# Packing and polarity on a helical chaperone surface: a minibinder against FliT

The target is the flagellar protein FliT from Bacillaceae, possibly a single domain of it. FliT is known as a chaperone in flagellar assembly.

Target sequence: MNRVQPIYDITIKIQRILEGDISANMRQEVIDQINTLLLERGTYMEHASEPFTKEELELGRKLLPINQVIERKMEAIFAEIKDEMKQVKKQKQSNRKYINPYENIHTIDGMFMDKKK

The starting design is a minibinder of 76 residues, with two helices joined by an aspartate-rich loop.

Starting design: NILLLLQLMFTIQIFTIILLRALLGIFEDIINDDDDDDDDDDDDDDVVDELYDEFSQYSSATKKIIDDDDDDDDDD

Folding the sequences together gives this model.
Amino acid sequence: MNRVQPIYDITIKIQRILEGDISANMRQEVIDQINTLLLERGTYMEHASEPFTKEELELGRKLLPINQVIERKMEAIFAEIKDEMKQVKKQKQSNRKYINPYENIHTIDGMFMDKKK
Amino acid sequence: NILLLLQLMFTIQIFTIILLRALLGIFEDIINDDDDDDDDDDDDDDVVDELYDEFSQYSSATKKIIDDDDDDDDDD
């Protein structure tokens, strides 16, 4: 019996979830699912103690690169949320101020105008 | 041993997902509440940047742990 097998299986589930739809509509559910799976994986890891078999160590080595991919995907999601938050704040500020005087309104339709240059 | 390394990485990843959930909670607050009246977006930016920095530190720590494992040339 390989005690690392359930750890590996959970890691694969996490990877598959992260390869799926992580759009803004699904993001909360995806993060909640991964949070649960990470905690379950942690409990399995706590119950797997030395000595480890050769098969357990070998499966652990396969886990390592998969876990690195998961980390990079979580990092990408973090960066996406951060970027979207900044875009939302810019939209709110534009709505309040409604005109950026040096963007495109200084240009007349089909001609550029240098009112401030 | 590889399994002890994985245990440490898994622990770091749990903190990573907690930070990610915190970030998403902040984003939901920005979207949902009376934000048309709200002008205090500076506080949210500072918290987001601090969370991102901490998240990046955990991700770098994971990579550093792996690099240390590859550097088994150290003679004890």

Structures and outcomes alike are computed: every change in binding described here was predicted, and none was measured.

In the starting model, binder helix 1 lay along the target's helices. Near its beginning, L3 met the target's M45, F52 and L57. Midway, Q13 hydrogen-bonded to the target's R41, N67 and E71. Further on, L20, L24 and F27 packed among target residues including I31, F78, I81 and M85, while R21 formed a salt bridge with D32. Binder helix 2 added Y52 and F55 against F78, and D45 and D49 faced target lysines. Below, "the template" is the best design so far.

## 1. I2R, F10Y, I30A, V48I

The complex between the target and the I2R, F10Y, I30A, V48I variant was predicted to bind far less tightly than the template, which was kept. In the template, I2 packed on the target's L57 and R61, F10 on I7, R41, M45 and N67, and V48 on K82 and M85; the backbone of I30 hydrogen-bonded to K92. The variant gave no reliable placement, so its new contacts are unknown. One plausible contributor is I2R, which brought a positive charge towards the target's R61.

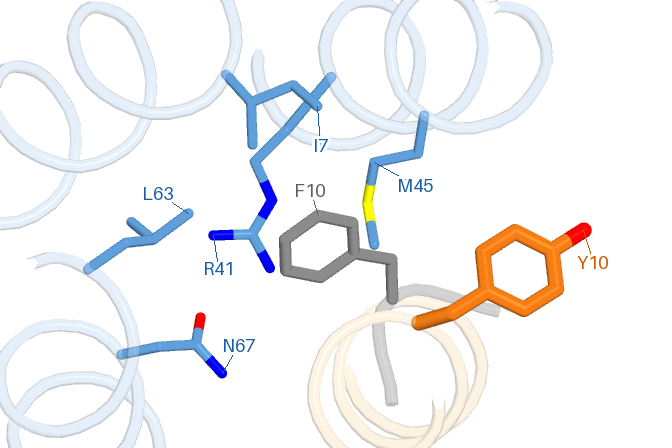
F10Y, with the old side chain in gray, the new one in orange and the target's I7, R41, M45, L63 and N67 in blue. Throughout, dashed lines are the polar contacts of just the one model drawn; the description keeps to bonds found in a majority of the models.

## 2. I2V, L3F, R21Y, L24E

According to the prediction, I2V, L3F, R21Y and L24E together made the binder worse at holding the target, and the template stayed. F3 kept L3's target neighbors and added G60. V2 still touched R61 but exchanged L57 for G60. Y21 replaced a salt bridge to D32 with a hydrogen bond. The clearest loss was at position 24, where leucine had packed on R27, Q28, I31 and I81 and glutamate kept only I31. A charged side chain probably suits that largely greasy spot poorly, though the edits were not separated.

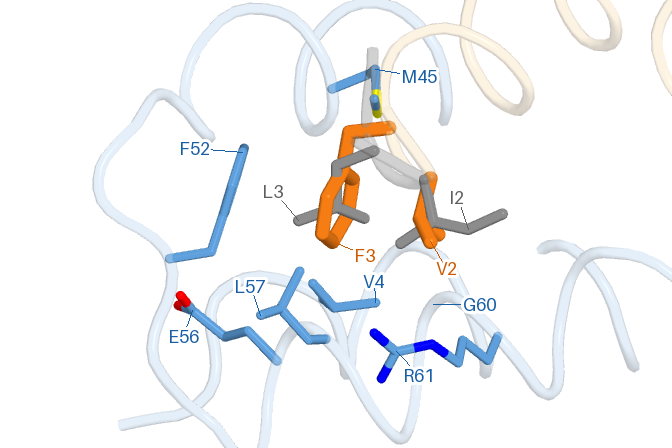
L3F and I2V beside the target's V4, M45, F52, E56, L57, G60 and R61.

## 3. L3F, R21S, V48I

Flag on L3F, R21S and V48I: a predicted no-op for affinity, so the template was unchanged. F3 again kept the leucine's contacts and added the target's G60. S21 lost the salt bridge to D32 and made only faint contact with Q28 and I31, while I48 kept K82 but lost M85. Serine is too short and uncharged to replace arginine's reach, yet no net cost was predicted; the contacts do not show what offset the loss.

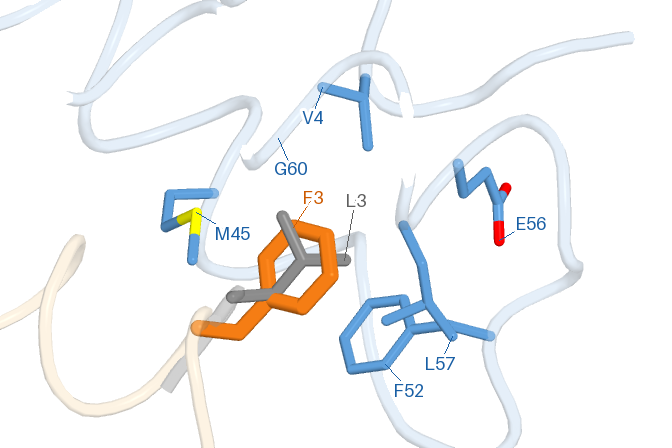
L3F beside the target's V4, M45, F52, E56, L57 and G60.

## 4. F10W, I30E, D36E

The complex between the target and the F10W, I30E, D36E variant was expected to be far weaker than the template's, so these edits were dropped. F10 had packed on the target's I7, R41, M45 and N67, and I30 had offered a backbone hydrogen bond to K92. D36, in the loop, had no steady target contact. No trustworthy arrangement emerged for the variant. Tryptophan's extra bulk may have been hard to fit at position 10, but the other edits could share the blame.

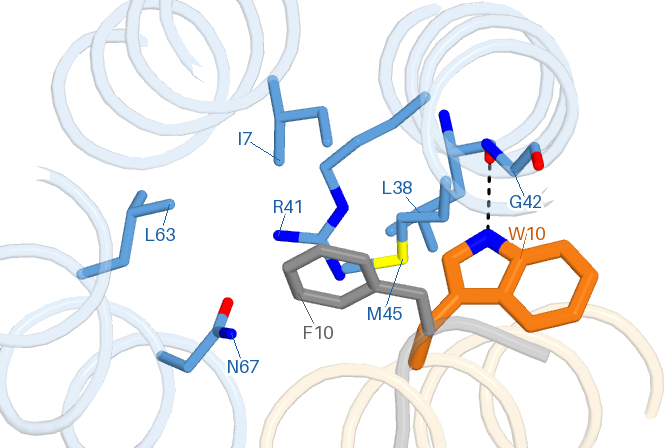
F10W beside the target's I7, L38, R41, G42, M45, L63 and N67.

## 5. N1S, M9Q, F10H, D42E

According to the prediction, N1S, M9Q, F10H and D42E together made the binder better at holding the target, and this variant became the new template. Q9 kept M9's packing on the target's L64 and N67 while its side chain added hydrogen bonds to N67 and to the backbone of L64. H10 gave up I7 and N67, kept M45, and gained L38 and a hydrogen bond to R41. S1 lost N1's hydrogen bond to E50, and position 42 had no steady contact before or after. Polar groups at 9 and 10 probably suited this mixed surface, though neither edit was tested alone.

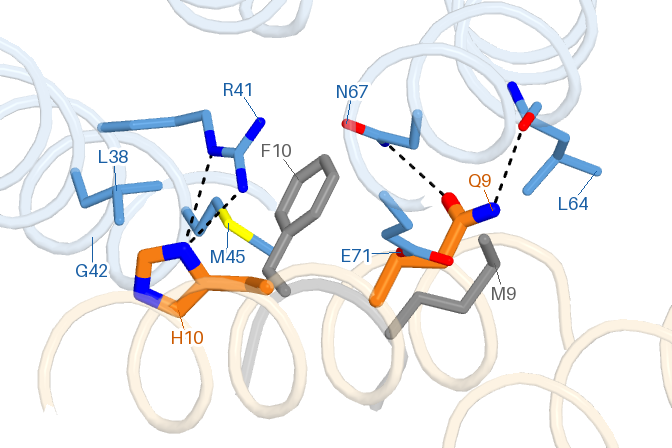
F10H and M9Q beside the target's L38, R41, G42, M45, L64, N67 and E71.

## 6. Q9V, I12V, L20K

Flag on Q9V, I12V and L20K: a large predicted affinity loss, leaving the template in place. Q9 had just gained its hydrogen bonds to the target's N67 and L64 backbone, I12 packed on E71, and L20 packed on I31, I77 and F78. The variant's pose was too uncertain to read. L20K probably hurt by placing a charge among those greasy target residues, but valine at 9 also lacked the polar group needed for Q9's bonds.

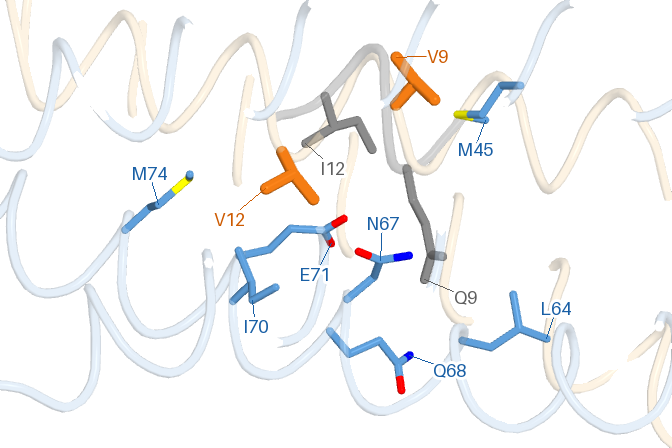
Q9V and I12V, laid onto the earlier design's pose, beside the target's M45, L64, N67, Q68, I70, E71 and M74.

## 7. L3E, L19Q, D44I, D45A

The complex between the target and the L3E, L19Q, D44I, D45A variant was predicted to be much weaker than the template's, and the edits were not carried forward. L3 had packed on the target's F52, and D45 had formed a salt bridge with K89. L19 and D44 made only marginal contact, with F78 and K89 respectively. The new contacts could not be modelled with confidence. A likely factor is L3E, which set a charge against the aromatic F52.

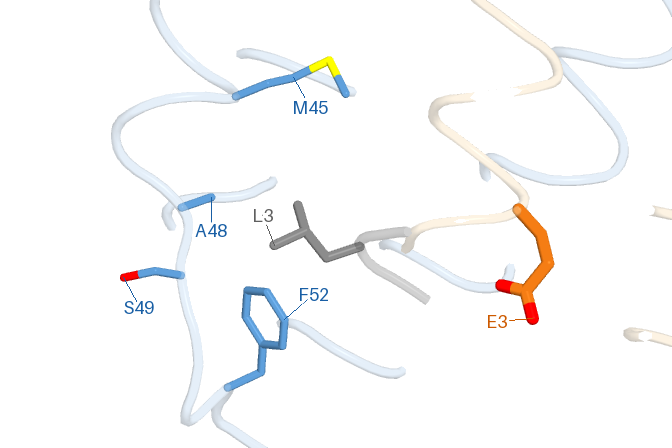
L3E, laid onto the earlier design's pose, beside the target's M45, A48, S49 and F52.

## 8. I17V, D36L

According to the prediction, I17V and D36L together left the binder no better or worse at holding the target, and the template stood. I17 had packed on the target's I31, I34, N35 and M74; V17 kept only N35. D36 had packed on R96 and hydrogen-bonded to it through its backbone, and L36 had no steady contact. R21 gained packing on N35. Valine is smaller than isoleucine but equally greasy, which may have softened the loss.

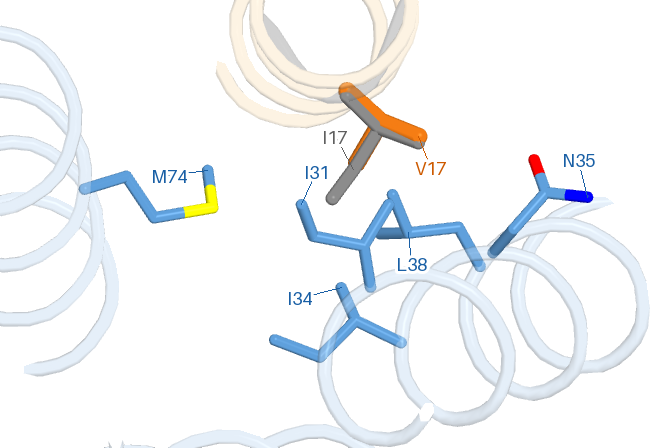
I17V beside the target's I31, I34, N35, L38 and M74.

## 9. I2L, T16L, I17V

Flag on I2L, T16L and I17V: no predicted change in affinity, so nothing was carried forward. L2 kept the target's G60 and R61 and added L57 and L64. L16 kept M74 and added E71. V17 held N35 and gained L38, but lost I31, I34 and M74. Extra greasy contact at 2 and 16 may have been balanced by the smaller side chain at 17.

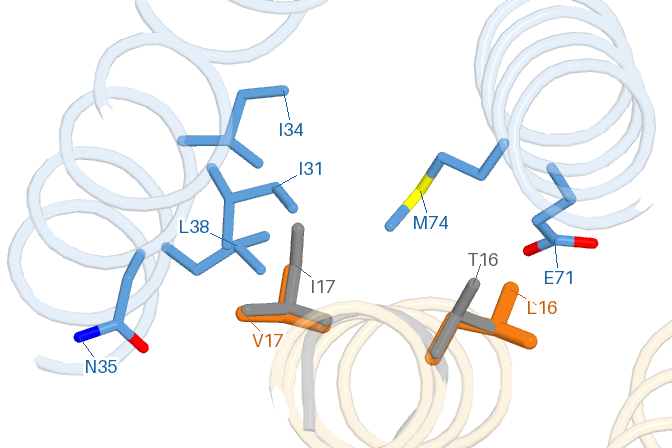
I17V and T16L beside the target's I31, I34, N35, L38, E71 and M74.

## 10. L6D, D36E, F55S

The complex between the target and the L6D, D36E, F55S variant was computed to bind far less tightly than the template, which remained. L6 had packed on the target's L63 and L64, F55 on E75, and D36 on R96, with a backbone hydrogen bond as well. The variant's interface could not be placed reliably. Aspartate is charged and shorter than leucine, so L6D probably fitted poorly against two leucines; F55S removed an aromatic ring too.

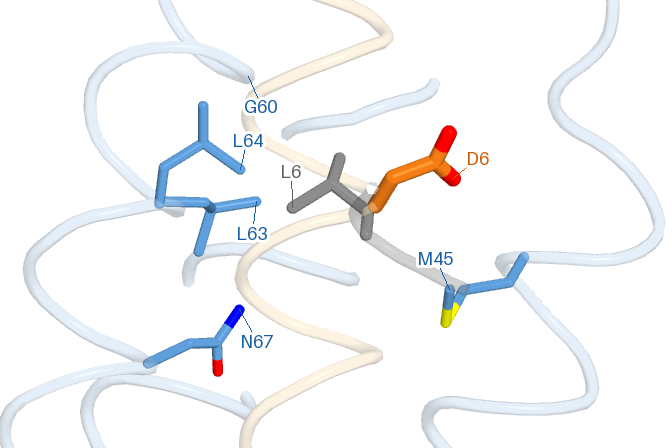
L6D, laid onto the earlier design's pose, beside the target's M45, G60, L63, L64 and N67.

## 11. I2L, D45A, Y52W

According to the prediction, I2L, D45A and Y52W together made the binder better at holding the target, and the variant became the template. L2 again reached the target's L57 and L64 as well as G60 and R61. W52 kept Y52's packing on F78 and added E75. A45 gave up the salt bridge to K89, while the binder's D38 gained one with K92. Tryptophan's larger aromatic surface probably helped, but the three edits came together.

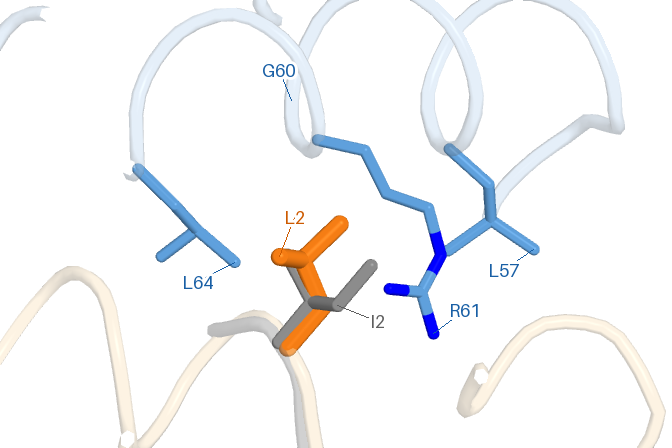
I2L beside the target's L57, G60, R61 and L64.

## 12. D41L, D69Y

Flag on D41L and D69Y: a predicted affinity gain, and both edits were carried forward. Neither aspartate had touched the target steadily. Y69 now packed on the target's L64, while L41 still made no steady contact. The new aromatic packing on a leucine is the likeliest visible reason, although D41L was not tested separately.

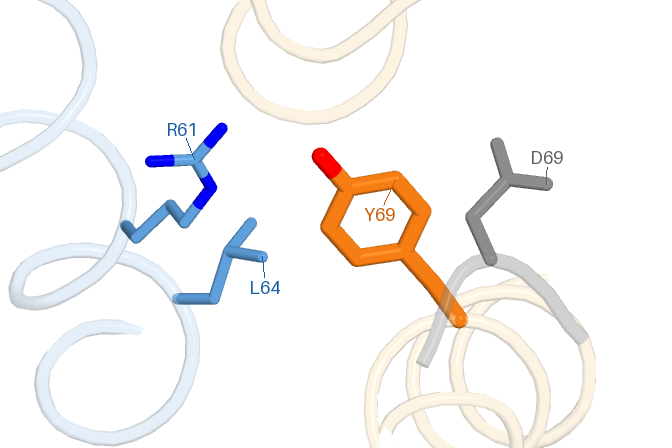
D69Y beside the target's R61 and L64.

## 13. L6Y, Q9E, L24F, D49Y

The complex between the target and the L6Y, Q9E, L24F, D49Y variant was predicted to bind far less tightly than the template, which was retained. The whole pose shifted. Y6 left the target's L63 and L64 for M45, E9 lost Q9's hydrogen bonds, and F24 lost all steady contact. Y49 still packed on K82 but without D49's salt bridge. The larger rings at 6 and 24 may not have fitted the space the leucines had filled.

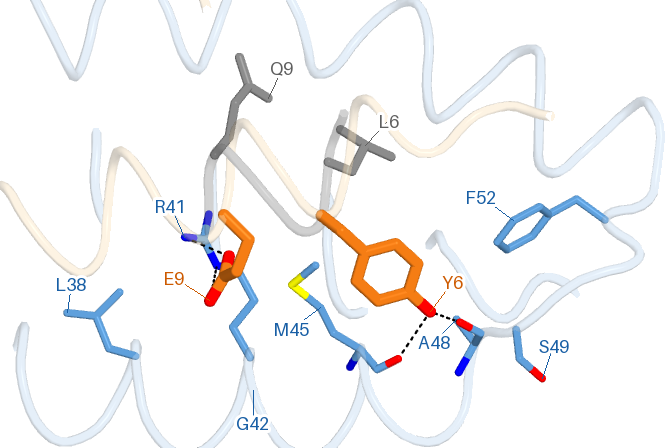
L6Y and Q9E beside the target's L38, R41, G42, M45, A48, S49 and F52.

## 14. Q9H, L20I, R21K, W52I

According to the prediction, Q9H, L20I, R21K and W52I together made the binder much worse at holding the target, and the template was kept. H9 hydrogen-bonded to the target's E71 instead of N67 and the L64 backbone. I20 kept all of L20's contacts. K21 still packed on I31 but lost the salt bridge to D32, and I52 exchanged E75 for K82 while keeping F78. Losing tryptophan's aromatic surface may have contributed, but the contacts do not account for so large a drop.

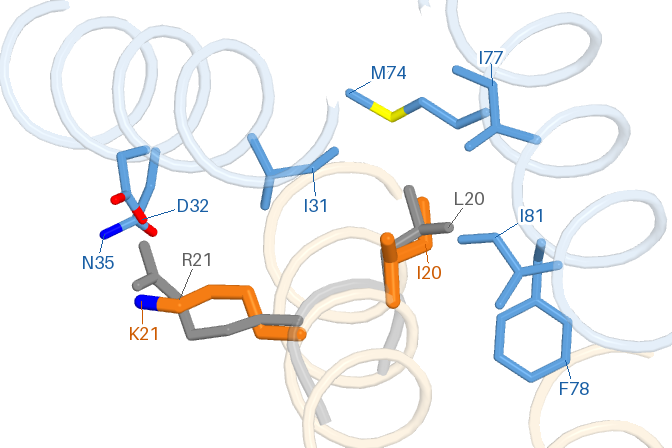
L20I and R21K beside the target's I31, D32, N35, M74, I77, F78 and I81.

## 15. I30V, D36L

Flag on I30V and D36L: a predicted affinity loss, so the template held. V30 kept the backbone hydrogen bond to the target's K92, whereas L36 lost the backbone hydrogen bond to R96. That same loss had accompanied an even result in section 8, so the contacts do not settle the cause.

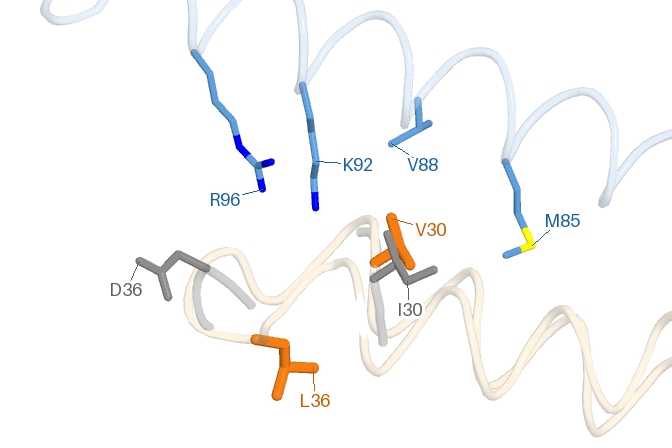
I30V and D36L beside the target's M85, V88, K92 and R96.

## 16. L3V, I30R, E42M, D67N

The complex between the target and the L3V, I30R, E42M, D67N variant was predicted to be far weaker than the template's, and the edits were set aside. V3 still packed on the target's F52. R30 lost the backbone hydrogen bond to K92 and sat near that lysine, and D38's salt bridge to K92 disappeared. M42 kept packing on K89 without E42's salt bridge, and N67 nearly lost contact with the target's Q68. Repulsion between like charges at R30 and K92 is a probable contributor.

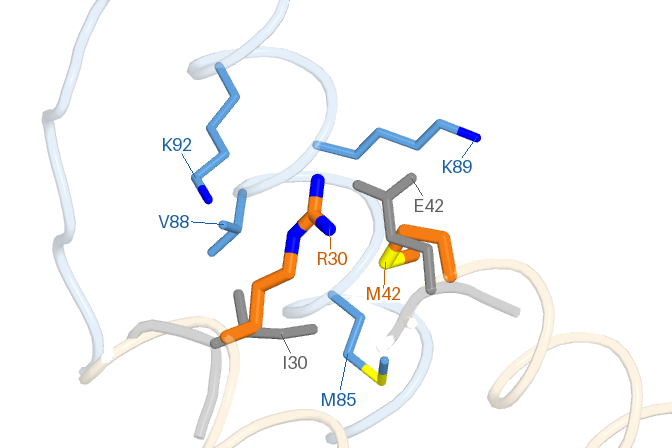
I30R and E42M beside the target's M85, V88, K89 and K92.

## 17. R21Y, F27Y, D33N

According to the prediction, R21Y, F27Y and D33N together made the binder neither better nor worse at holding the target, so the template stayed. Y21 exchanged the salt bridge to the target's D32 for a hydrogen bond and packed on I31, D32 and N35. Y27 kept I81, E84 and M85, lost V88, and gained a hydrogen bond to E84. N33 came only marginally close to K92. Tyrosine can both pack and hydrogen-bond, which may explain the even balance.

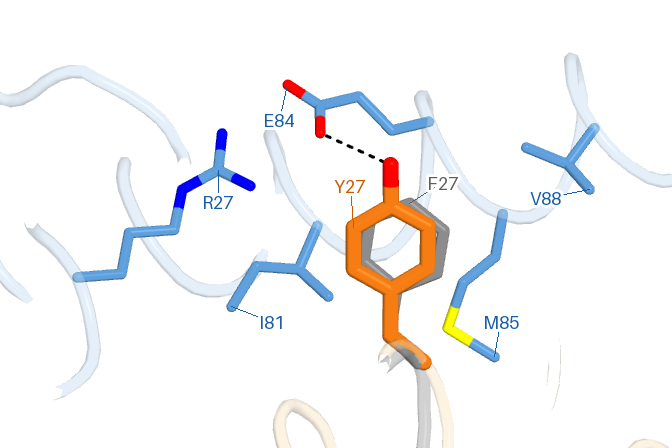
F27Y beside the target's R27, I81, E84, M85 and V88.

## 18. S1F, L2K, Q13L, I26F

Flag on S1F, L2K, Q13L and I26F: a large predicted affinity loss, and the template was kept. Q13 had hydrogen-bonded to the target's R41, N67 and E71, and L2 had packed on L57, G60, R61 and L64. S1 and I26 had only slight contact, with E50 and M85. No dependable pose was found for the variant. Leucine at 13 has no polar group to replace glutamine's hydrogen bonds, which probably mattered.

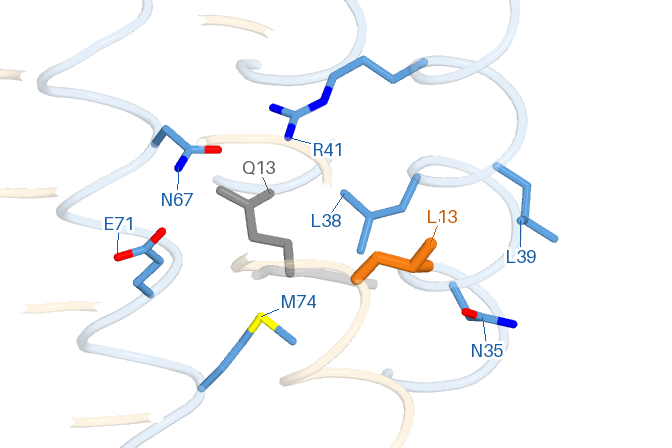
Q13L beside the target's N35, L38, L39, R41, N67, E71 and M74.

## The final design and what this target wants

The best design overall was the D41L, D69Y variant of section 12, predicted to bind far better than the starting design.

Final design: SLLLLLQLQHTIQIFTIILLRALLGIFEDIINDDDDDDDDLEDDADVVDELWDEFSQYSSATKKIIDDYDDDDDDD

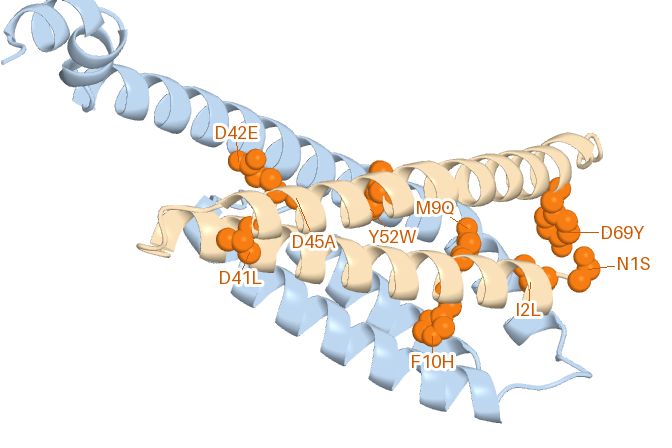
The whole final complex, with the target in pale blue, the binder in pale orange and the side chains changed from the start as orange spheres.

The predictions favor a greasy helix 1 with polar side chains at chosen points. Leucines at 2, 6, 20 and 24 serve the target's L57, L63, L64, I31, I77, F78 and I81. Charged replacements there appeared only in weaker variants, always alongside other edits. Position 3 also favors a greasy residue against F52, and phenylalanine was tolerated in one even variant. Valine at 17 was tolerated twice.

Between these, glutamine at 9 and 13 and histidine at 10 suit the polar groups around R41, N67 and E71. Position 21 looks forgiving: serine and tyrosine each appeared in an even variant.

On helix 2, the predictions favor a broad aromatic at 52 against F78 and E75, and tyrosine at 69 against L64. Acidic residues suit the lysine-rich stretch around K82, K89 and K92, but not every one seems essential, since D45A was part of an improved variant. Near K92 and R61, added positive charge is best avoided. Because most edits were tested in groups, these remain preferences to test one at a time.